Client: My target is the prophage CPZ-55 integrase from Enterobacterales, possibly just one domain of it. The site spans a helix, neighboring strands and a loop.

The target sequence is: MRLTDIAVKSAKPSDKQIKLSDGKGLYLLVHPNGSKYWQAAYRFDGKQKVFSIGTYPSVSLSEARTSLLEMKSLLANGVEVDPLQQKKL

My starting minibinder, 90 residues long, is: SEEEEDEEEMAELMAARLMSMLRAGDKGEAKKMLLRFFGPRVFERAGNISLDDELFEKLSKMSKSELFDFIMGLFKKKREIEAEEAAEAQ

Predicted complex (target, then binder):
Amino acid sequence: MRLTDIAVKSAKPSDKQIKLSDGKGLYLLVHPNGSKYWQAAYRFDGKQKVFSIGTYPSVSLSEARTSLLEMKSLLANGVEVDPLQQKKL
Amino acid sequence: SEEEEDEEEMAELMAARLMSMLRAGDKGEAKKMLLRFFGPRVFERAGNISLDDELFEKLSKMSKSELFDFIMGLFKKKREIEAEEAAEAQ
Repeated sequence: MRLTDIAVKSAKPSDKQIKLSDGKGLYLLVHPNGSKYWQAAYRFDGKQKVFSIGTYPSVSLSEARTSLLEMKSLLANGVEVDPLQQKKL
Repeated sequence: SEEEEDEEEMAELMAARLMSMLRAGDKGEAKKMLLRFFGPRVFERAGNISLDDELFEKLSKMSKSELFDFIMGLFKKKREIEAEEAAEAQ
């Protein structure tokens, strides 16, 4: 399910961190202190990793989605330089 | 930690991409990439780093290793700003 601008703005903190998924590895992390962080999950060298995009509202939903696409482009273009789970060849 | 390793991995990819863009004369694309990942706030608060032709002229003379260090400096500044914003939210 894709997030909306309203869902992002109205997300309330809880006593635990909450992840609100936007799909394709992008999510909004809502910290108990009220901070809202955009994070992108990706795989590198066979491991699940997380890249911090930035903080809402400084980074909007549309800007976070654009950053996700650029991150995926970097990973795709970097396969020759940074070996992903490339076992041989 | 894991977060620092992720930044180093991303910085290596960004340095290679940035070097490629600068060597091709694609200053506009280089500027867009830097703004997309760091935003104007990092550059305003990092001691008056201006995304102008003078900066990109300096960057285009850097080695890949020097570009990596430049980007790691931006990640460090980004973490400092995020920590300040988190403290203000409390």

Consultant: The structures here are computed, so every effect on binding is a prediction rather than a measurement. Each candidate changes the best binder so far, the working design, and is compared with it.

Client: What about arginine 17 to histidine with alanine 89 to glutamate?

Consultant: Arg17, in the binder's first helix, rests on target Leu74, while Ala89 grazes target Ser35. The pair is predicted to impair binding. No reliable bound arrangement emerges, so the cause is unclear.

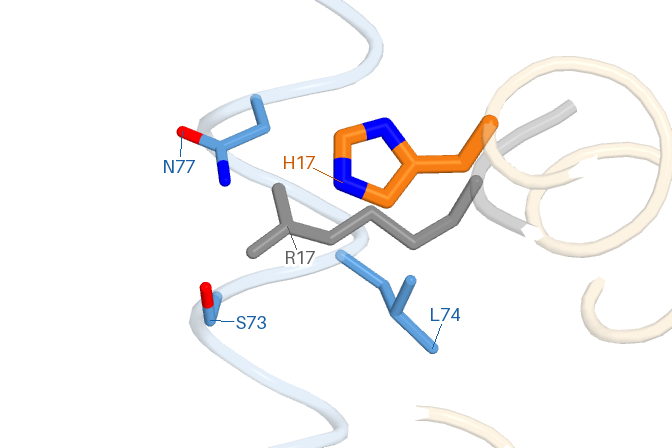
Arginine 17 to histidine, with the old side chain gray, the new one orange, and target Ser73, Leu74 and Asn77 blue. Each close-up shows one of several predicted models, with close polar atoms joined by dashes; the text follows the consensus of the predictions, so the two can differ.

Client: And lysine 78 to tyrosine with glutamate 85 to serine?

Consultant: Both lie in the fifth helix. Lys78 hydrogen-bonds to the target backbone at Ser52 and Ile53; Glu85 brushes target Thr55 and Ser58. Predicted binding is impaired, and the binder's placement becomes uncertain. Tyrosine may be unable to reproduce lysine's backbone bonds.

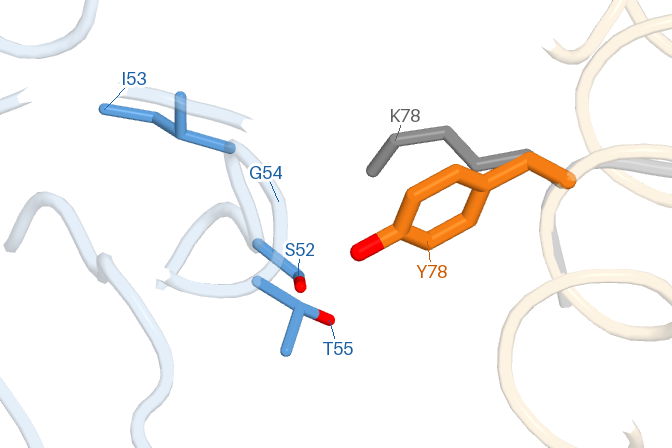
Lysine 78 to tyrosine, overlaid on the earlier pose near target Ser52 and Ile53.

Client: How about glutamate 12 to histidine and phenylalanine 75 to alanine?

Consultant: Glu12 has no lasting target contact, while Phe75 lies against target Phe51. This candidate is predicted to impair binding, with no dependable complex. Losing the contact between aromatic rings seems the likelier cause.

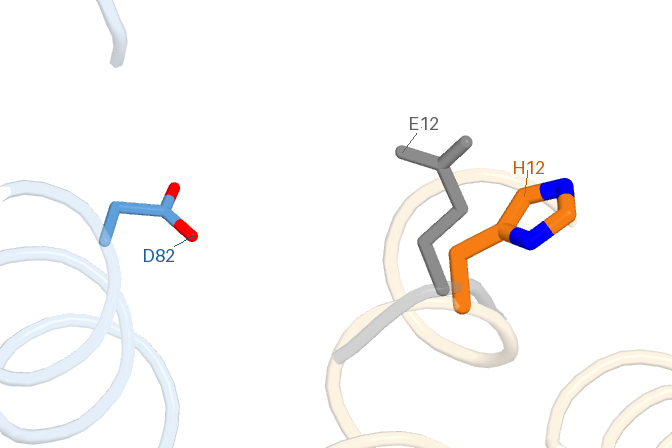
Glutamate 12 to histidine, with target Asp82.

Client: What happens with aspartate 6 to asparagine and phenylalanine 37 to methionine?

Consultant: Asp6 skims target Tyr42, Lys49 and Val50. Phe37, in the second helix, presses against target Phe51, Glu70, Met71 and Leu74. Together the changes are predicted to improve binding greatly, and both enter the working design.

Asn6 now meets target Lys49 and hydrogen-bonds to the backbone of Val50, while Met37 keeps target Phe51 and Glu70. Binder Arg41 gains a bond to the backbone of target Ser58, and Lys78 loses its bond to target Ser52. Asparagine can donate hydrogen bonds, unlike aspartate, and flexible methionine may settle more easily than a ring, but the credit cannot be divided.

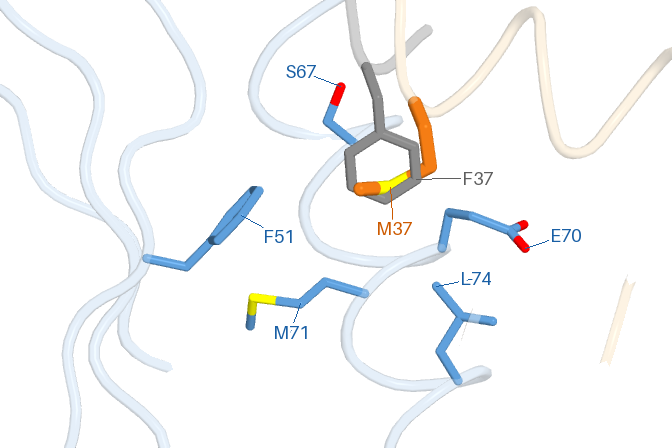
Phenylalanine 37 to methionine among target Phe51, Glu70, Met71 and Leu74.

Client: From there, what about glutamate 9 to alanine with lysine 64 to tyrosine?

Consultant: Glu9 touches target Phe44 and forms a salt bridge with target Lys49; Lys64 has no regular partner on the target. The prediction is greatly impaired binding. Ala9 touches both target residues but cannot pair charges, the binder shifts, and its Arg17 and Arg41 lose hydrogen bonds. The salt bridge plausibly helps position it.

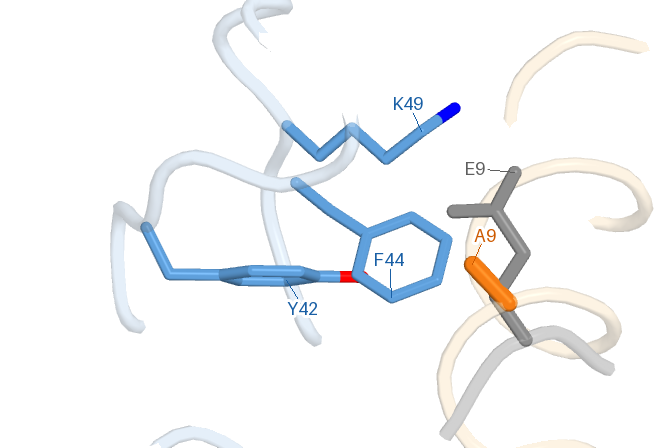
Glutamate 9 to alanine beside target Tyr42, Phe44 and Lys49.

Client: And methionine 19 to glutamine with lysine 78 to glutamate?

Consultant: Met19 makes no consistent target contact, and Lys78 bonds to the backbone of target Ile53. These changes are predicted to impair binding severely, leaving no trustworthy placement. Glutamate cannot donate a hydrogen bond to a backbone carbonyl, which may contribute.

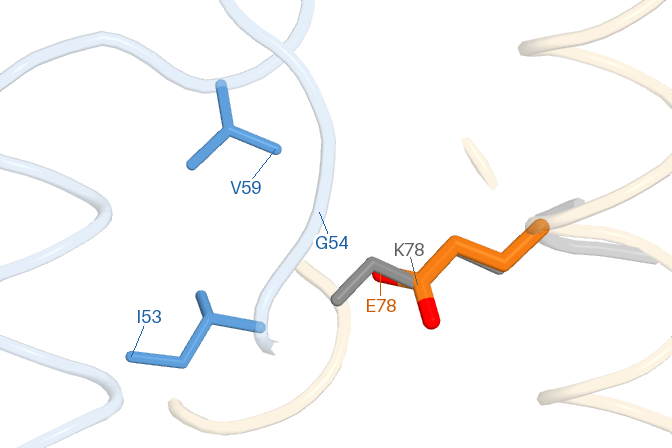
Lysine 78 to glutamate, overlaid on the earlier pose near target Ile53, Gly54 and Val59.

Client: What of methionine 14 to glutamine and arginine 41 to tyrosine?

Consultant: Met14 leans on target Leu74. Arg41, in the third helix, touches target Ser58 and bonds to its backbone. A large impairment of binding is predicted, without a well-defined complex. Either added polarity beside the leucine or loss of arginine's bond could be responsible.

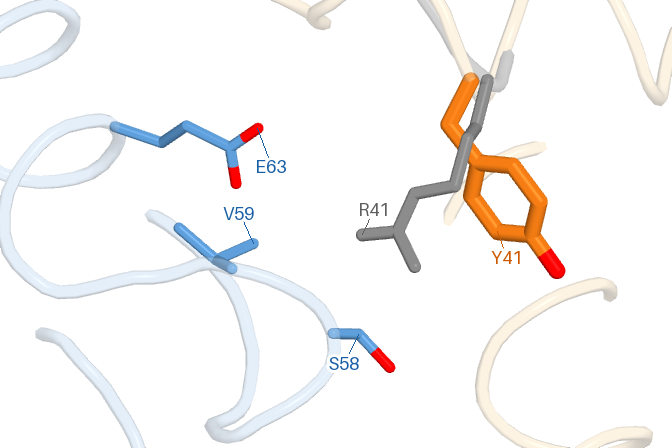
Arginine 41 to tyrosine, overlaid on the earlier pose near target Ser58, Val59 and Glu63.

Client: What does arginine 17 to aspartate do alone?

Consultant: In the working design, Arg17 lies against target Leu74 and hydrogen-bonds to both the side chain and backbone of target Ser73. The change is predicted to impair binding greatly, and the placement is unresolved. Aspartate is probably too short for those contacts, and target Glu70 may repel it.

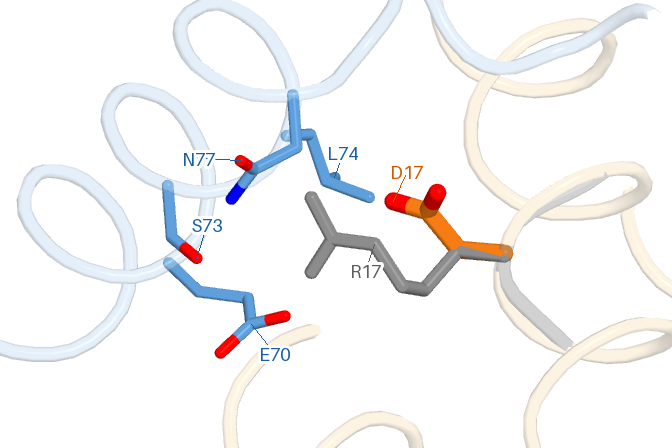
Arginine 17 to aspartate, overlaid on the earlier pose near target Glu70, Ser73 and Leu74.

Client: How about arginine 36 to lysine with lysine 78 to valine?

Consultant: Arg36 engages the target helix, touching Thr66, forming a salt bridge with Glu70 and bonding through its own backbone to Ser67. Lys78 holds the backbone of target Ile53. Binding is predicted to be impaired. The binder sits differently, with Lys36 at target Phe44, Asp45 and Gly78, and Val78 at target Arg43 and Gly46. Disturbing two polar anchors may release the original orientation.

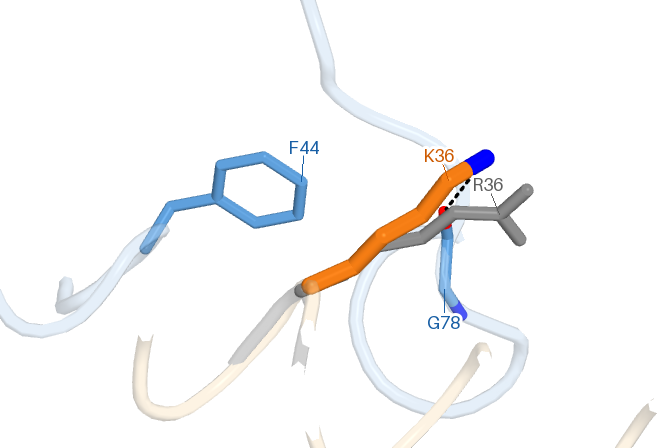
Arginine 36 to lysine near target Phe44 and Gly78, with the old binder overlaid on the new pose.

Client: And methionine 10 to glutamate with arginine 17 to leucine?

Consultant: Met10 nestles against target Phe51 and Met71, and Arg17 meets target Ser73 and Leu74. This pair is predicted to impair binding sharply, with no convincing arrangement. Burying a charge in that hydrophobic patch is probably costly, and leucine cannot supply arginine's hydrogen bonds.

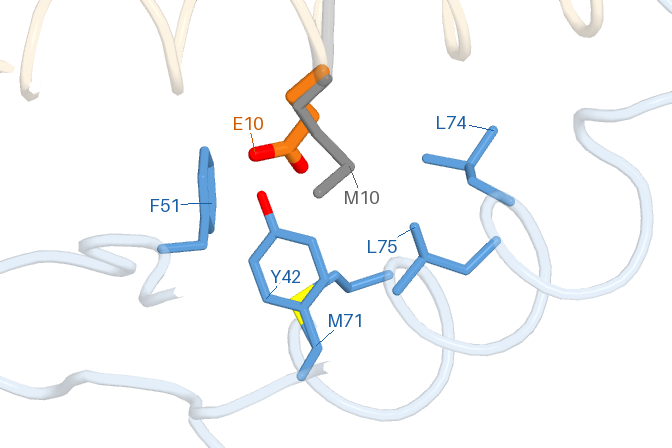
Methionine 10 to glutamate, overlaid on the earlier pose near target Phe51, Met71 and Leu74.

Client: What about just glutamate 9 to aspartate?

Consultant: Glu9 has its contact with target Phe44 and its salt bridge to Lys49. Shortening it is predicted to impair binding. Asp9 keeps both interactions, and binder Met10 even gains target Leu74, so the contacts do not explain the result.

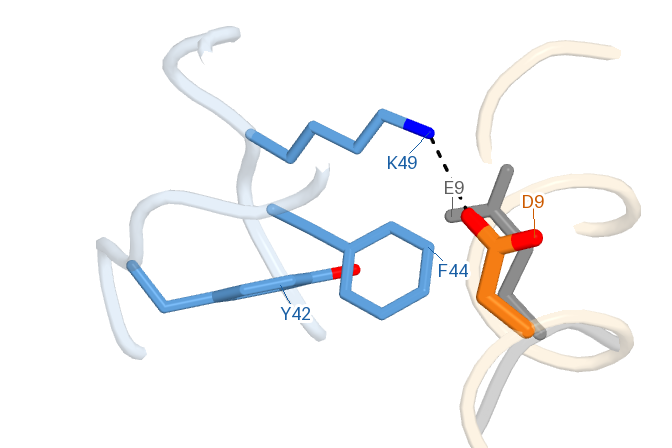
Glutamate 9 to aspartate beside target Tyr42, Phe44 and Lys49.

Client: And asparagine 6 to aspartate with lysine 64 to serine?

Consultant: Asn6 touches target Lys49 and bonds to the backbone of Val50; Lys64 has no stable target contact. Predicted binding is greatly impaired, with no clear placement. That suggests the amide at position 6 matters, although the accompanying change prevents a firm conclusion.

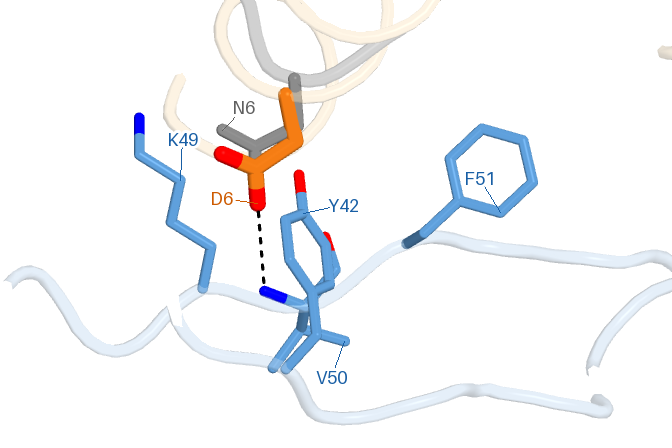
Asparagine 6 to aspartate near target Tyr42, Lys49 and Val50.

Client: What does glutamate 85 to tyrosine do?

Consultant: Glu85 hydrogen-bonds to Ser58 in the target loop. The change is predicted to improve binding and joins the working design. Tyr85 lies against target Pro57 and Ser58, while binder Glu3 gains packing and a hydrogen bond with target Ser52. Aromatic rings often fit well against proline, which may explain the gain.

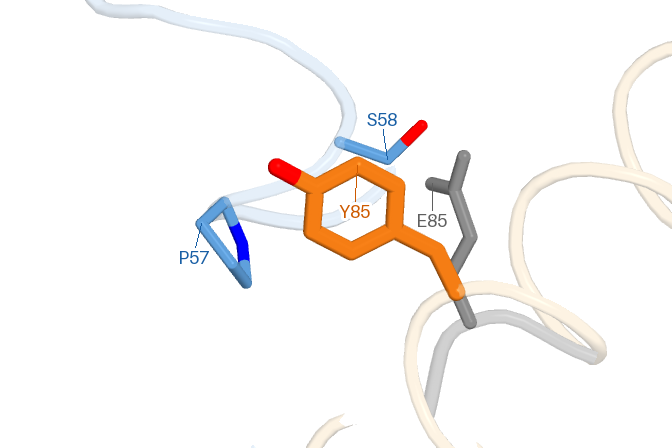
Glutamate 85 to tyrosine beside target Pro57 and Ser58.

Client: How about arginine 36 to lysine with glutamate 82 to arginine?

Consultant: Arg36 still engages target Thr66, Ser67 and Glu70. Glu82 touches target Gly54, Thr55 and Ser58, bonding to the Thr55 backbone. This candidate is predicted to impair binding. Lys36 keeps its neighbors but loses the salt bridge, and Arg82 turns to target Tyr37 and Ser52. Either lost polar interaction could outweigh the packing gained elsewhere.

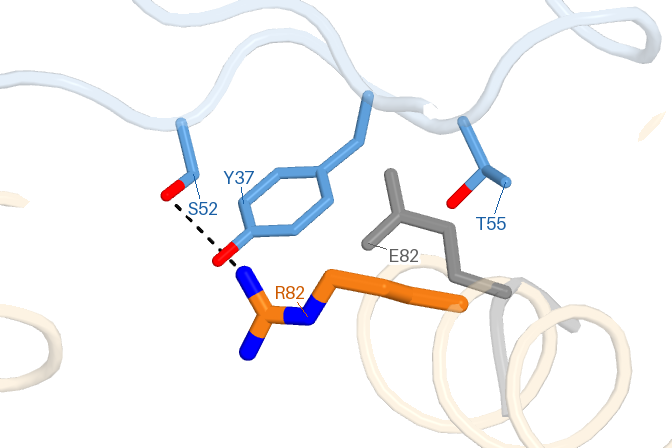
Glutamate 82 to arginine near target Tyr37, Ser52 and Thr55, with the old binder overlaid on the new pose.

Client: And glutamate 12 to arginine with isoleucine 81 to valine?

Consultant: Glu12 has no persistent target contact, and Ile81 only grazes target Ser58. Improved binding is predicted, so the working design takes both. Neither new residue contacts the target consistently. Binder Arg41 gains packing on target Ser58, while Glu3 and Met10 each lose some. The contacts offer no clear explanation.

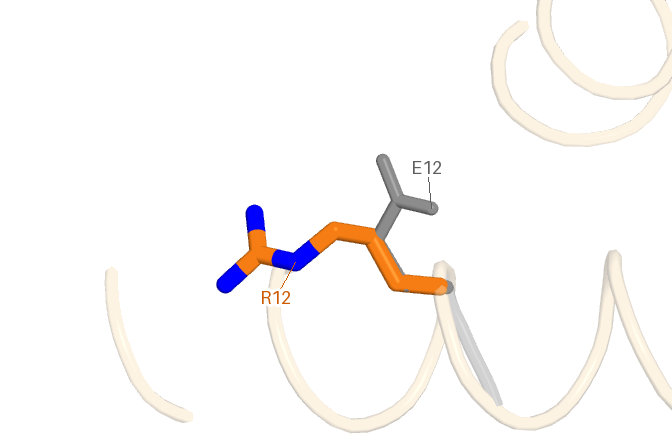
Glutamate 12 to arginine, with no target residue close enough to draw.

Client: How does glutamate 9 to aspartate fare in this background?

Consultant: Glu9 now hydrogen-bonds to target Tyr42, besides meeting Phe44 and Lys49. The change is again predicted to impair binding. Asp9 retains the salt bridge but loses the Tyr42 bond and the packing against Lys49, suggesting that reach matters as well as charge.

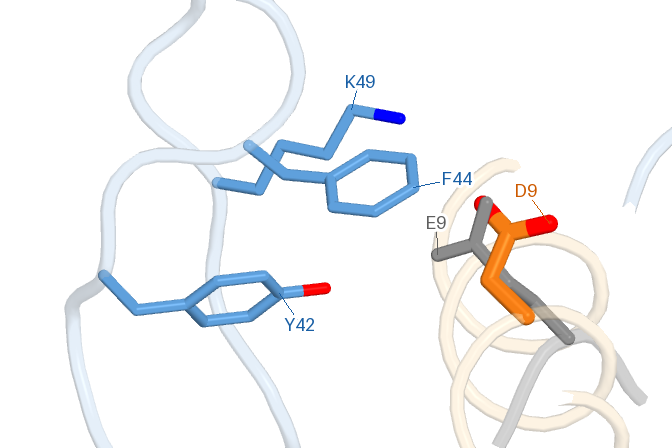
Glutamate 9 to aspartate, with target Tyr42, Phe44 and Lys49.

Client: What about methionine 10 to leucine with arginine 17 to serine?

Consultant: Met10 sits against target Phe51 and Met71, and Arg17 against target Leu74. The pair is predicted to impair binding greatly. Leu10 keeps both partners, but Ser17 scarcely reaches Leu74, and binder Glu3 and Glu9 lose hydrogen bonds. Serine's shortness is a plausible cause, though leucine's branching could also contribute.

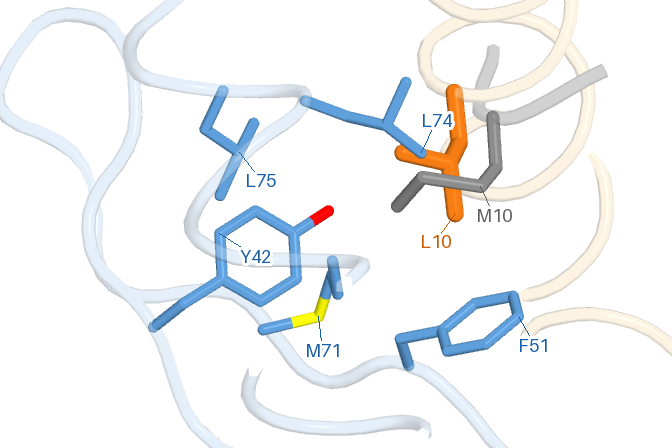
Methionine 10 to leucine among target Phe51, Met71 and Leu74.

Client: Which design is best overall?

Consultant: The working design carrying Asn6, Arg12, Met37, Val81 and Tyr85, which is predicted to bind far better than the start.

Its sequence is: SEEEENEEEMARLMAARLMSMLRAGDKGEAKKMLLRMFGPRVFERAGNISLDDELFEKLSKMSKSELFDFIMGLFKKKREVEAEYAAEAQ

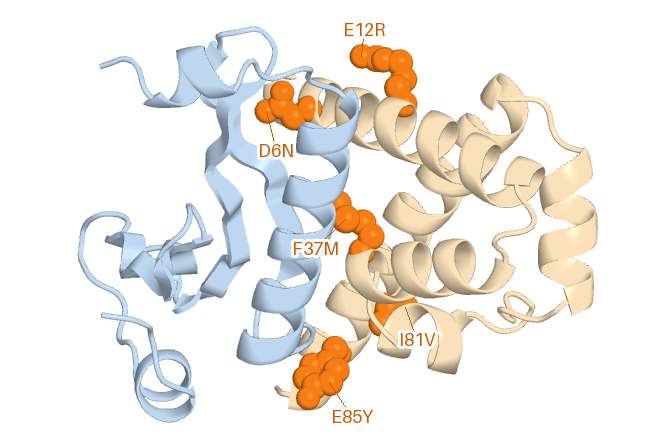
The final complex, with the target pale blue, the binder pale orange and side chains that differ from the start as orange spheres.

Client: So what does this target want from a binder?

Consultant: The predictions favor hydrophobic cover for target Phe51, Met71 and Leu74, supplied here by binder Met10, Met14, Met37 and Phe75. Around that patch, single changes give the clearest guidance: a long acidic side chain at position 9 for target Lys49, arginine over aspartate at 17 beside target Leu74, and tyrosine at 85 against the target loop.

Paired changes more tentatively support an amide at 6 and glutamate at 82 for the target backbone, arginine at 36 for target Glu70, and arginine at 41 beside target Ser58. They also favor keeping binder Lys78, although it is not among the final contacts. For predicted binding, avoid putting charge into the hydrophobic patch, shortening the side chains at 9, 17 or 75, or assuming that a residue of the same charge will do the same job.